Designing a helical minibinder against a Pseudoalteromonas LprI domain

A surface that mixes greasy and charged groups sets a binder two problems: covering the nonpolar atoms closely, and finding partners for any polar atoms it buries. Our target, a lysozyme inhibitor LprI N-terminal domain-containing protein from Pseudoalteromonas, offers such a surface, with a proline-rich loop beside helices bearing tyrosines and lysines. All structures and changes in binding here are computed, not measured.

Target sequence: MKRTNLMALSLLLAPSVHALDNLRDCSALESDHPEKAKKYIQCLDQNIELLKSSEQTWFQKLKLDIEKIQEDTGNTQLLPIIKRAASNQVNYMEDTCRWRYLHKMPNPTKAAIAYKTCEINLRKQNLETLKMPY

Starting binder, 78 residues: NEELRGMIREYQAQMNKLIGKLHEIAMKLYFPPKGADTESEESLAEDKRLFKKWKKYQKQHQKVYKKFRKAKAELDAQ

This is the structural model for those sequences.
């Protein structure tokens, strides 16, 4: 009894340092009712800010690693390509989420939810790409 | 039939203008500036005014949409 409980608690605590592990669970607030959706959207916005912070951190880590690799190898095209890929990801995300937003009109509540959930999903994918081994 | 196509284009333009007004409301309700106090009495009163405008614009959009669908069906029957 004691050993089983301790082992379960240990496993649940170990992965908590990841930015994705720090996201709030907004599912209990989920609503497309205009007034109730404000609280849901506030929760989504908090997660977006956490994801933006994590993306910035991992991009800076990648930038520093690649600057060292370029210095060591003379292969100076790596960082320009990586910066362009980051810019293209932002443009792709904004256009993808913009059409999903407009698709929900004339329902402005569903439109806002569609944009923010689209943004959360694409930032999670970008974060996974930034973490990929090289 | 050019007259029906002209009416359809006008209804589309009217619906697009109403979507623009609904977008402005969505920005105020759901995309507030960072750090804005969204729970003050003033902010909650503004939300009530915006919800009333939203319902008005949605109703107007529904009326135009019905006209658009009727014109579209008439054109398709020709």
């Amino acid at each position: 009894m004691k050993r089983t409980n301790l082992m379960a608690l240990s496993l649940l605590l170990a992965p908590s340092v990841h930015a994705l592990d720090n996201l709030r669970d907004c599912s209990a607030l989920e609503s497309d009712h205009p007034e109730k959706a404000k609280k849901y959207i506030q929760c989504l916005d908090q997660n977006i800010e956490l994801l933006k912070s994590s993306e910035q951190t991992w991009f800076q880590k990648l930038k520093l690693d690649i600057e060292k690799i370029q210095e060591d190898t003379g292969n100076t095209q790596l960082l320009p390509i990586i910066k362009r890929a980051a810019s293209n990801q932002v443009n792709y995300m904004e256009d993808t989420c913009r059409w999903r937003y407009l698709h929900k009109m004339p329902n402005p509540t569903k439109a806002a939810i569609a944009y923010k959930t689209c943004e959360i999903n694409l930032r999670k994918q970008n974060l996974e790409t930034l973490k990929m081994p090289y | 039939n050019e007259e029906l196509r002209g009416m359809i284009r006008e209804y589309q333009a009217q619906m697009n203008k109403l979507i623009g007004k609904l977008h402005e409301i969505a920005m105020k309700l759901y995309f507030p500036p960072k750090g804005a106090d969204t729970e003050s009495e003033e902010s909650l009163a503004e939300d009530k005014r915006l919800f009333k405008k939203w319902k008005k614009y949605q109703k107007q959009h529904q009326k135009v949409y019905k006209k658009f669908r009727k014109a579209k069906a008439e054109l398709d029957a020709q």

The binder presents two helices and the loop between them. Each step mutates the baseline, meaning the best design so far, and mutations always refer to the binder.

1. With L29→I, F31→Y and W54→F, affinity probably sinks below the baseline. Loop residue F31 lies against target Y101, A112, Y115 and K116, whereas tyrosine keeps only K116. On helix 1, I29 trades a backbone hydrogen bond to target K38 for packing, and on helix 2, the smaller F54 loses target P34. Any of these losses could contribute.

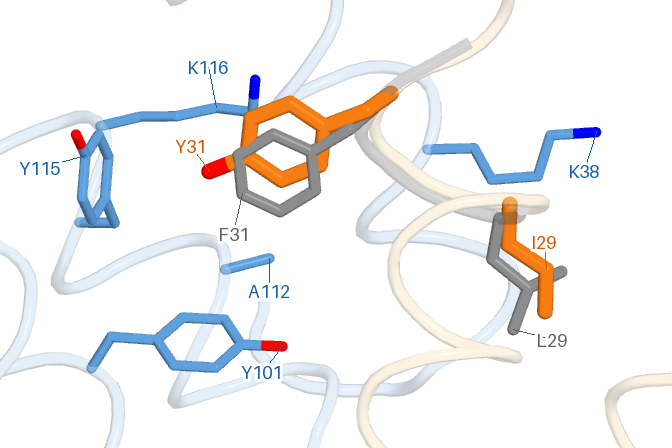
F31→Y and L29→I near target K38, Y101, Y115 and K116, with old side chains gray, new ones orange and target residues blue. Throughout, dashed lines are the polar contacts of just the one model drawn; some don't hold up in repeat predictions, and the text doesn't count them.

2. Following A26→P and H61→F, the complex shows greatly impaired predicted binding. P26 adds target Y101 to alanine's contact with P108, and F61 stays on target P106, but binder L22, F31 and Q58 each lose an interaction. Proline lacks the amide hydrogen that a helix needs, so it may distort helix 1.

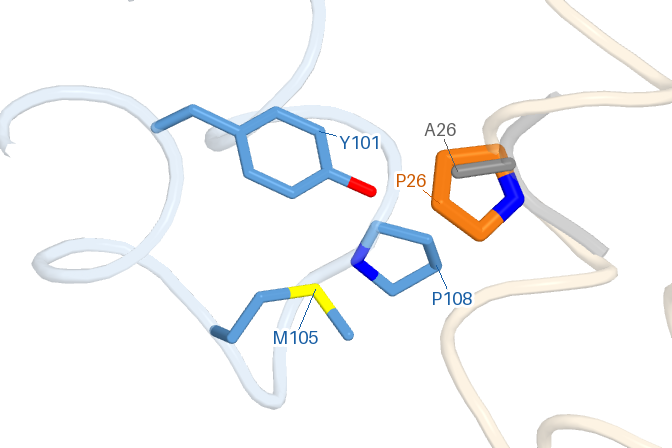
A26→P beside target Y101, M105 and P108.

3. The predicted effect of I19→F and L29→E on binding is a reduction. F19, on helix 1, reaches target P106 as well as M105, while E29 swaps the backbone hydrogen bond to target K38 for a salt bridge. These apparent gains do not explain the result, though exposed ion pairs often repay little of their desolvation cost.

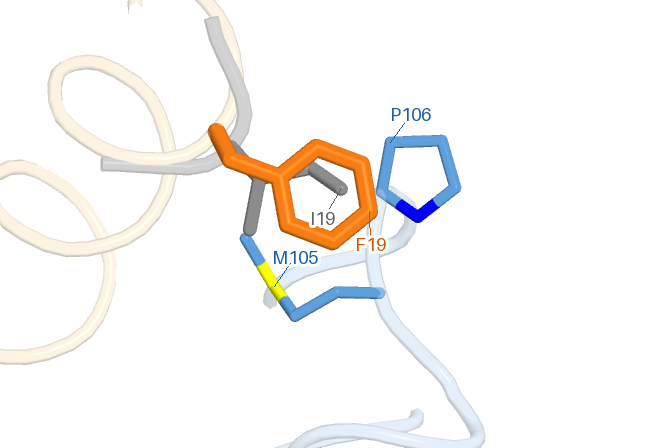
I19→F beside target M105 and P106.

4. Set against the baseline, A26→L with Y30→S is predicted to be far worse. The model cannot place this binder reliably. In the baseline, Y30 of helix 1 nestles among target K38, I41, T109 and A112, and hydrogen-bonds to T109 and the P34 backbone. Serine cannot fill that space, and leucine may crowd the spot where A26 meets target P108.

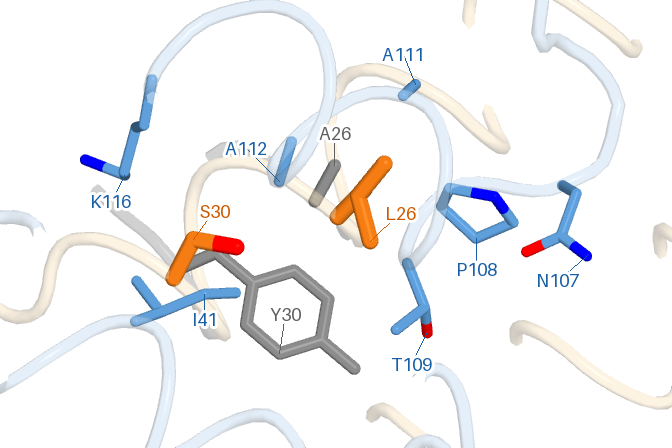
Y30→S and A26→L, laid onto the earlier pose, near target I41, P108, T109 and A112.

5. Against the target, Y30→V with F51→A makes for a much weaker predicted binder. Again no dependable pose emerges. Valine is nonpolar, but lacks tyrosine's reach and hydroxyl, and alanine removes the helix 2 ring that covers target P34 and E35. Both mutations plausibly leave gaps around the same target proline.

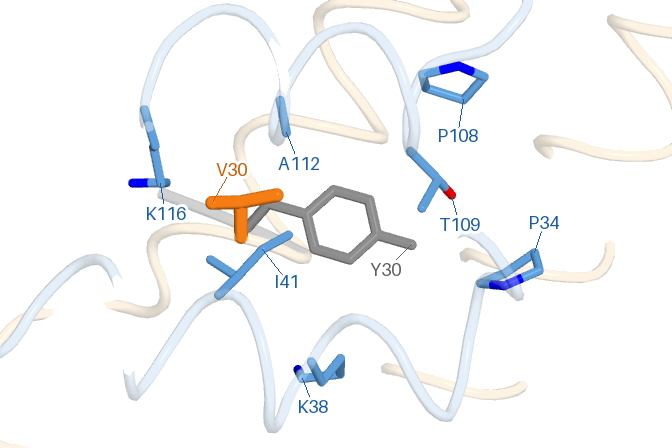
Y30→V, laid onto the earlier pose, near target P34, K38, I41 and T109.

6. With Y30→L and W54→M in place, the target is expected to be engaged far less well. The binder's position is uncertain, so new contacts cannot be read. Leucine offers neither Y30's flat ring nor its hydroxyl, and methionine replaces the indole lying on target P34 and P108. Position 30 is the common thread in steps 4 to 6, though never mutated alone.

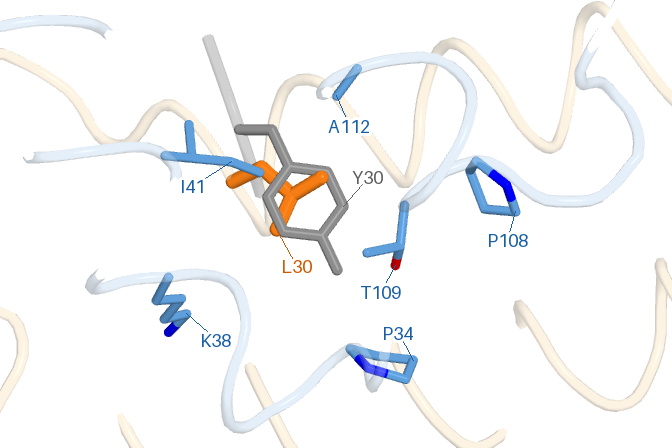
Y30→L among target P34, K38, I41, T109 and A112.

7. With I19→G, A26→F and H61→M, affinity probably falls far below the baseline. No trustworthy arrangement is found. The original residues touch target M105, P108 and P106 respectively, so all three mutations affect the grip on one loop. Glycine removes packing and favors helix poorly, while phenylalanine may be too bulky for alanine's place.

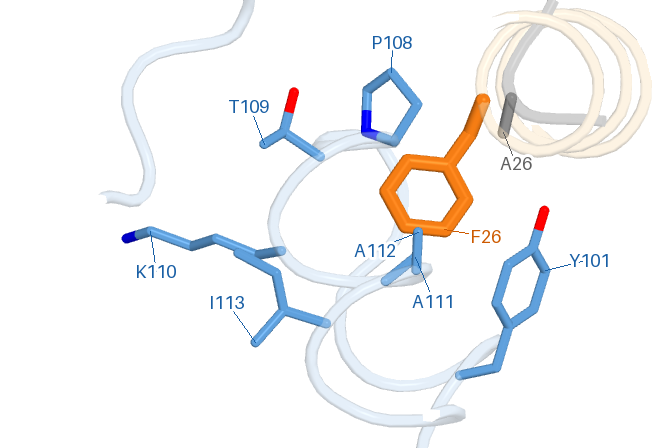
A26→F, laid onto the earlier pose, near target Y101, P108, A111 and A112.

8. Following H23→N, F31→Y and D47→E, predicted binding is severely impaired. N23 preserves histidine's hydrogen bond and packing with target Y101, and E47 keeps the salt bridge to target K38 but not the packing. Binder Y30 loses its hold on target P34 and K38. As in step 1, Y31 touches only target K116, suggesting that its hydroxyl suits this largely nonpolar patch poorly.

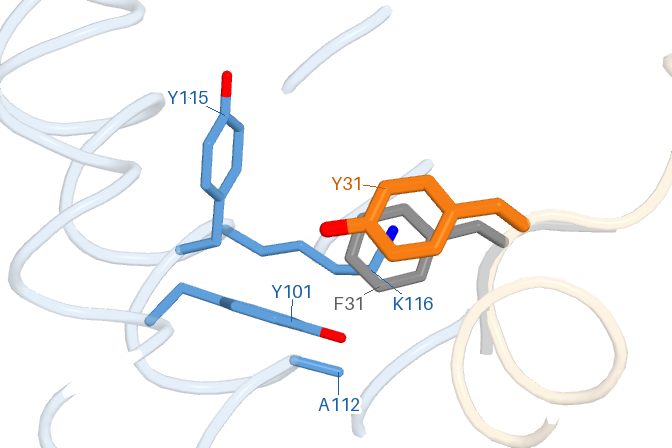
F31→Y beside target Y101, A112, Y115 and K116.

9. The computed effect of L22→F and Q58→L is an improvement. F22, on helix 1, keeps target M105 and P106 but gives up P108. On helix 2, L58 replaces glutamine's hydrogen bond to the target P106 backbone with packing on that proline. Binder W54 now bonds to that backbone and touches target N107, so nonpolar cover may be gained without stranding a polar group. Both mutations enter the baseline.

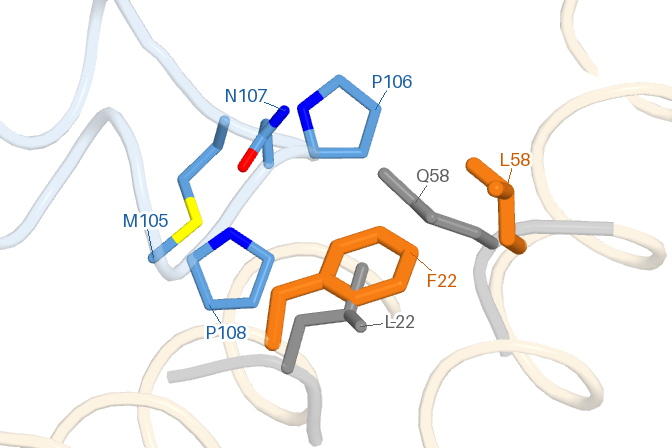
L22→F and Q58→L against target M105, P106, N107 and P108.

10. Compared with this baseline, K53→E plus Y65→E is predicted to bind better. Neither helix 2 position touches the target consistently, before or after, so contacts do not explain the gain. A more negative overall charge or a change in helix stability might. Both glutamates are carried forward.

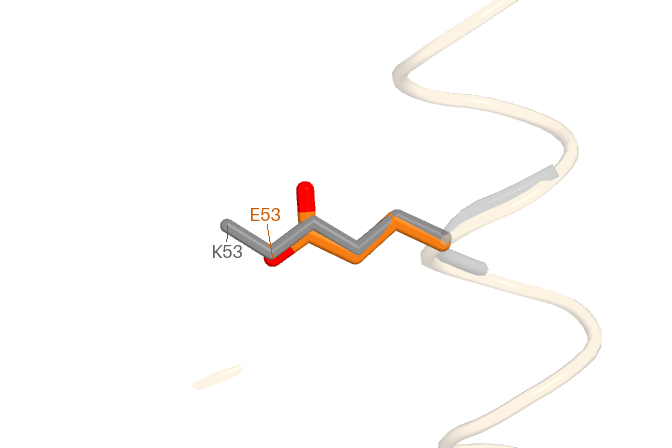
K53→E, with no target residue close enough to be drawn.

11. F31→V with F51→Y makes for a far poorer binder in the prediction. Y51 retains target P34 and adds E35, but V31 makes no lasting contact where phenylalanine spanned four target residues. Neighboring Y30 gains a hydrogen bond to target P34 while losing its backbone bond to K116. Valine is probably too short to anchor the binder's loop.

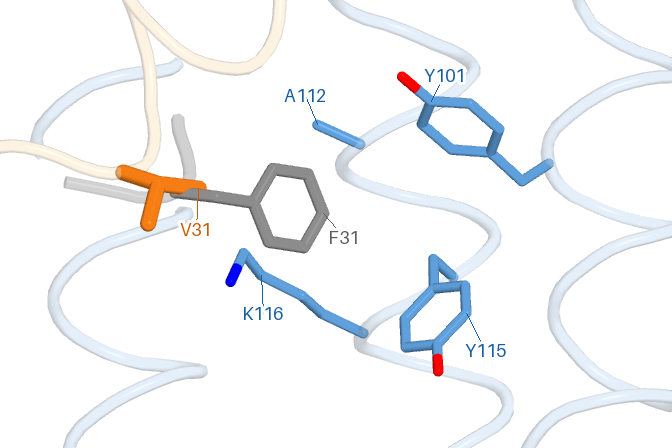
F31→V near target Y101, A112, Y115 and K116.

12. With F22→L, W54→M and R69→M in place, modelled engagement of the target is better. The restored L22 regains target P108. M54 gives up tryptophan's contacts with target P106 and N107, keeps P108 and picks up P34, while position 69 stays clear of the interface. Binder Y30 recovers its P34 hydrogen bond and K38 packing, perhaps reflecting a closer fit. All three are kept, and methionine at 54 is evidently compatible with good predicted binding, which points further toward Y30→L in step 6.

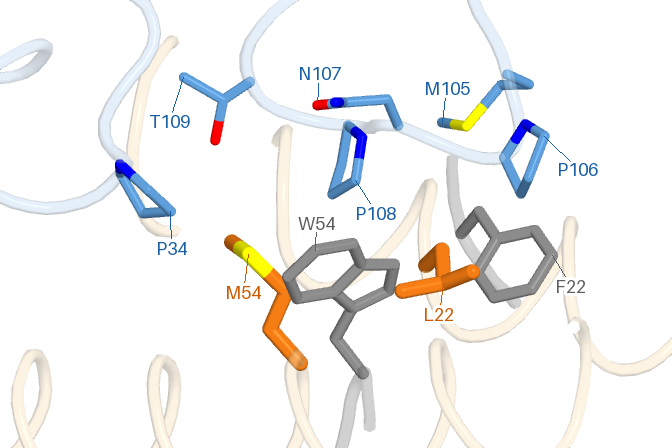
W54→M and F22→L near target P34, M105, P106 and P108.

13. With A26→M and E39→R, affinity probably drops below the baseline. M26 extends beyond target P108 to Y101, A111 and A112, yet binder I19 and L22 lose target M105, and F31 loses Y101. The longer side chain may prop helix 1 away from the surface. In the binder's loop, E39 only grazes target Q42, and arginine finds no stable partner.

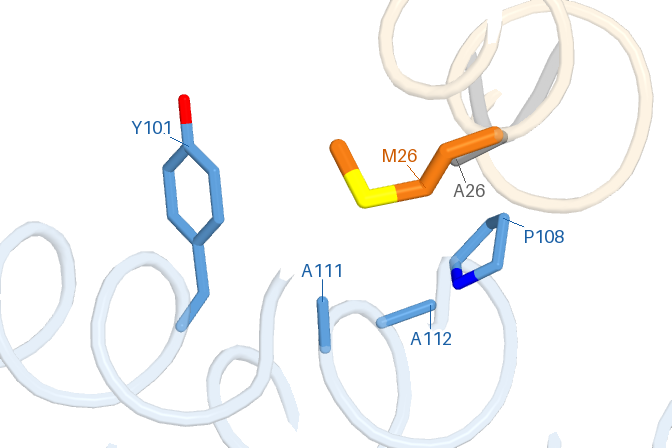
A26→M among target Y101, P108, A111 and A112.

14. Following L22→Y, F31→M and H61→T, the complex shows much weaker computed binding. Each new side chain touches the same target residues as its predecessor. Elsewhere, binder A26 loses target P108, L58 loses P106, and Y30 loses its backbone bond to K116. Keeping the same neighbors may not preserve the fit, since flexible methionine is no copy of a flat ring.

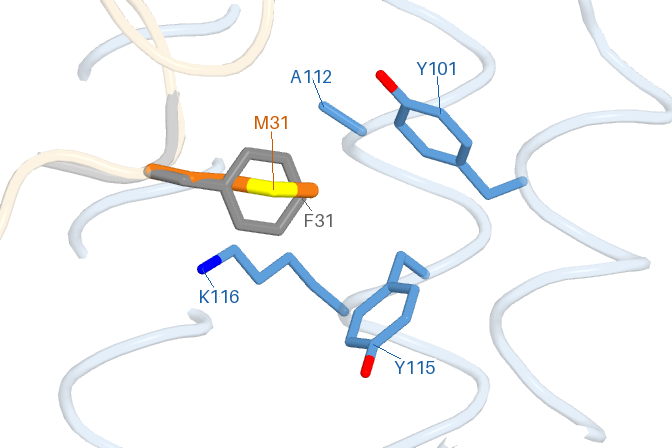
F31→M against target Y101, A112, Y115 and K116.

15. The expected effect of Y30→F and D47→E is a large reduction in binding. F30 still sits on target I41, T109 and A112 and adds P108, but loses K38 and the hydrogen bonds to P34 and T109. E47 retains the salt bridge to target K38. The missing hydroxyl is a likely cause, although D47→E also accompanies the loss in step 8 and cannot be cleared.

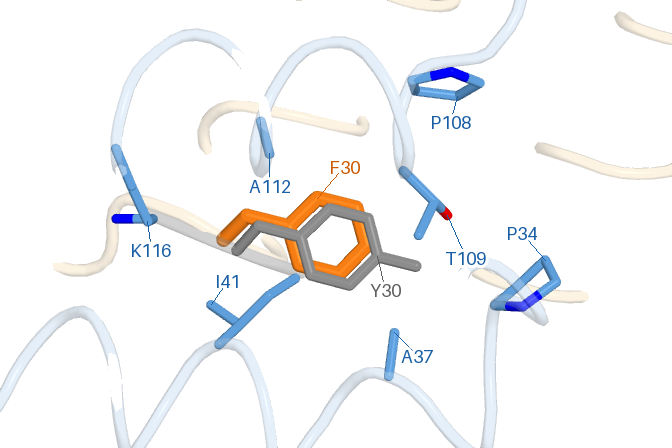
Y30→F among target P34, I41, T109 and A112.

16. Relative to the baseline, I19→P with L22→I is predicted to be much worse. P19 hardly reaches target M105, where isoleucine packs, and I22 loses target P106. Proline and a β-branched residue, about one turn apart, probably weaken helix 1 where it meets the target's loop.

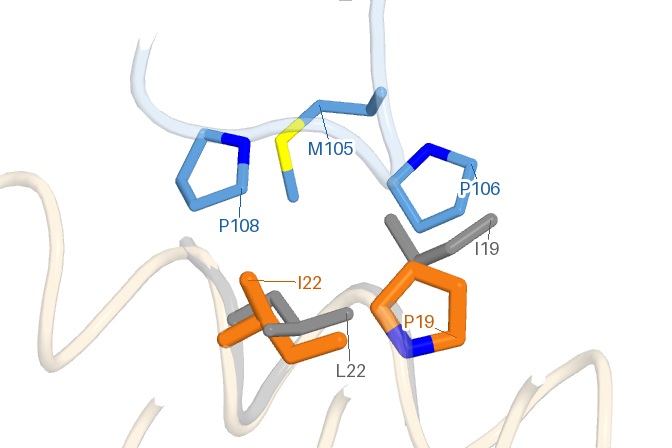
L22→I and I19→P beside target M105, P106 and P108.

17. I19→L, L22→W and A26→W together make for a far weaker predicted binder. The modelled pose changes, and all three positions leave the target's M105–P108 loop. L19 meets target P15 and Q60, W22 lies on L13, A14, P15 and L64, and W26 touches L64 and K68. Two indoles probably cannot fit the original interface, and the new contacts do not compensate.

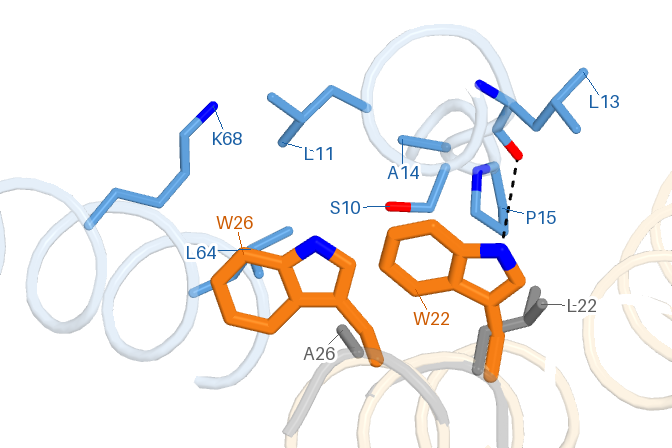
L22→W and A26→W near target L13, P15, L64 and K68, with the old binder laid onto the new pose.

The best design is that of step 12, with a confidently modelled interface and far better predicted binding than the start. It carries K53→E, W54→M, Q58→L, Y65→E and R69→M.

Final sequence: NEELRGMIREYQAQMNKLIGKLHEIAMKLYFPPKGADTESEESLAEDKRLFKEMKKYLKQHQKVEKKFMKAKAELDAQ

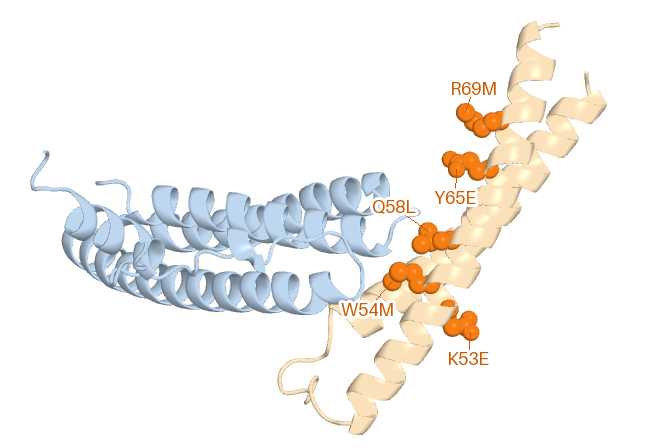
The final complex, target pale blue and binder pale orange, with side chains that differ from the start as orange spheres.

What does this target want? Mutations always came in groups, so individual preferences are inferences. The predictions favor two aromatic anchors: tyrosine at binder position 30, its ring against target I41 and A112 and its hydrogen bonds reaching P34 and T109, and phenylalanine at 31, across target Y101, A112, Y115 and K116.

Around the target's M105–P108 loop, they favor close, mostly aliphatic packing from binder I19, L22, M54 and L58, with a small A26 and with H61 retained, although phenylalanine at 22 and tryptophan at 54 also appear in improved designs. Binder F51 covers target P34, H23 hydrogen-bonds to target Y101, and salt bridges join binder D47 to target K38 and binder K34 to target E49.

The predictions argue against replacing either aromatic anchor, enlarging position 26, or putting proline or glycine into helix 1. They also discourage pursuing extra contacts for one side chain at the expense of its neighbors' fit.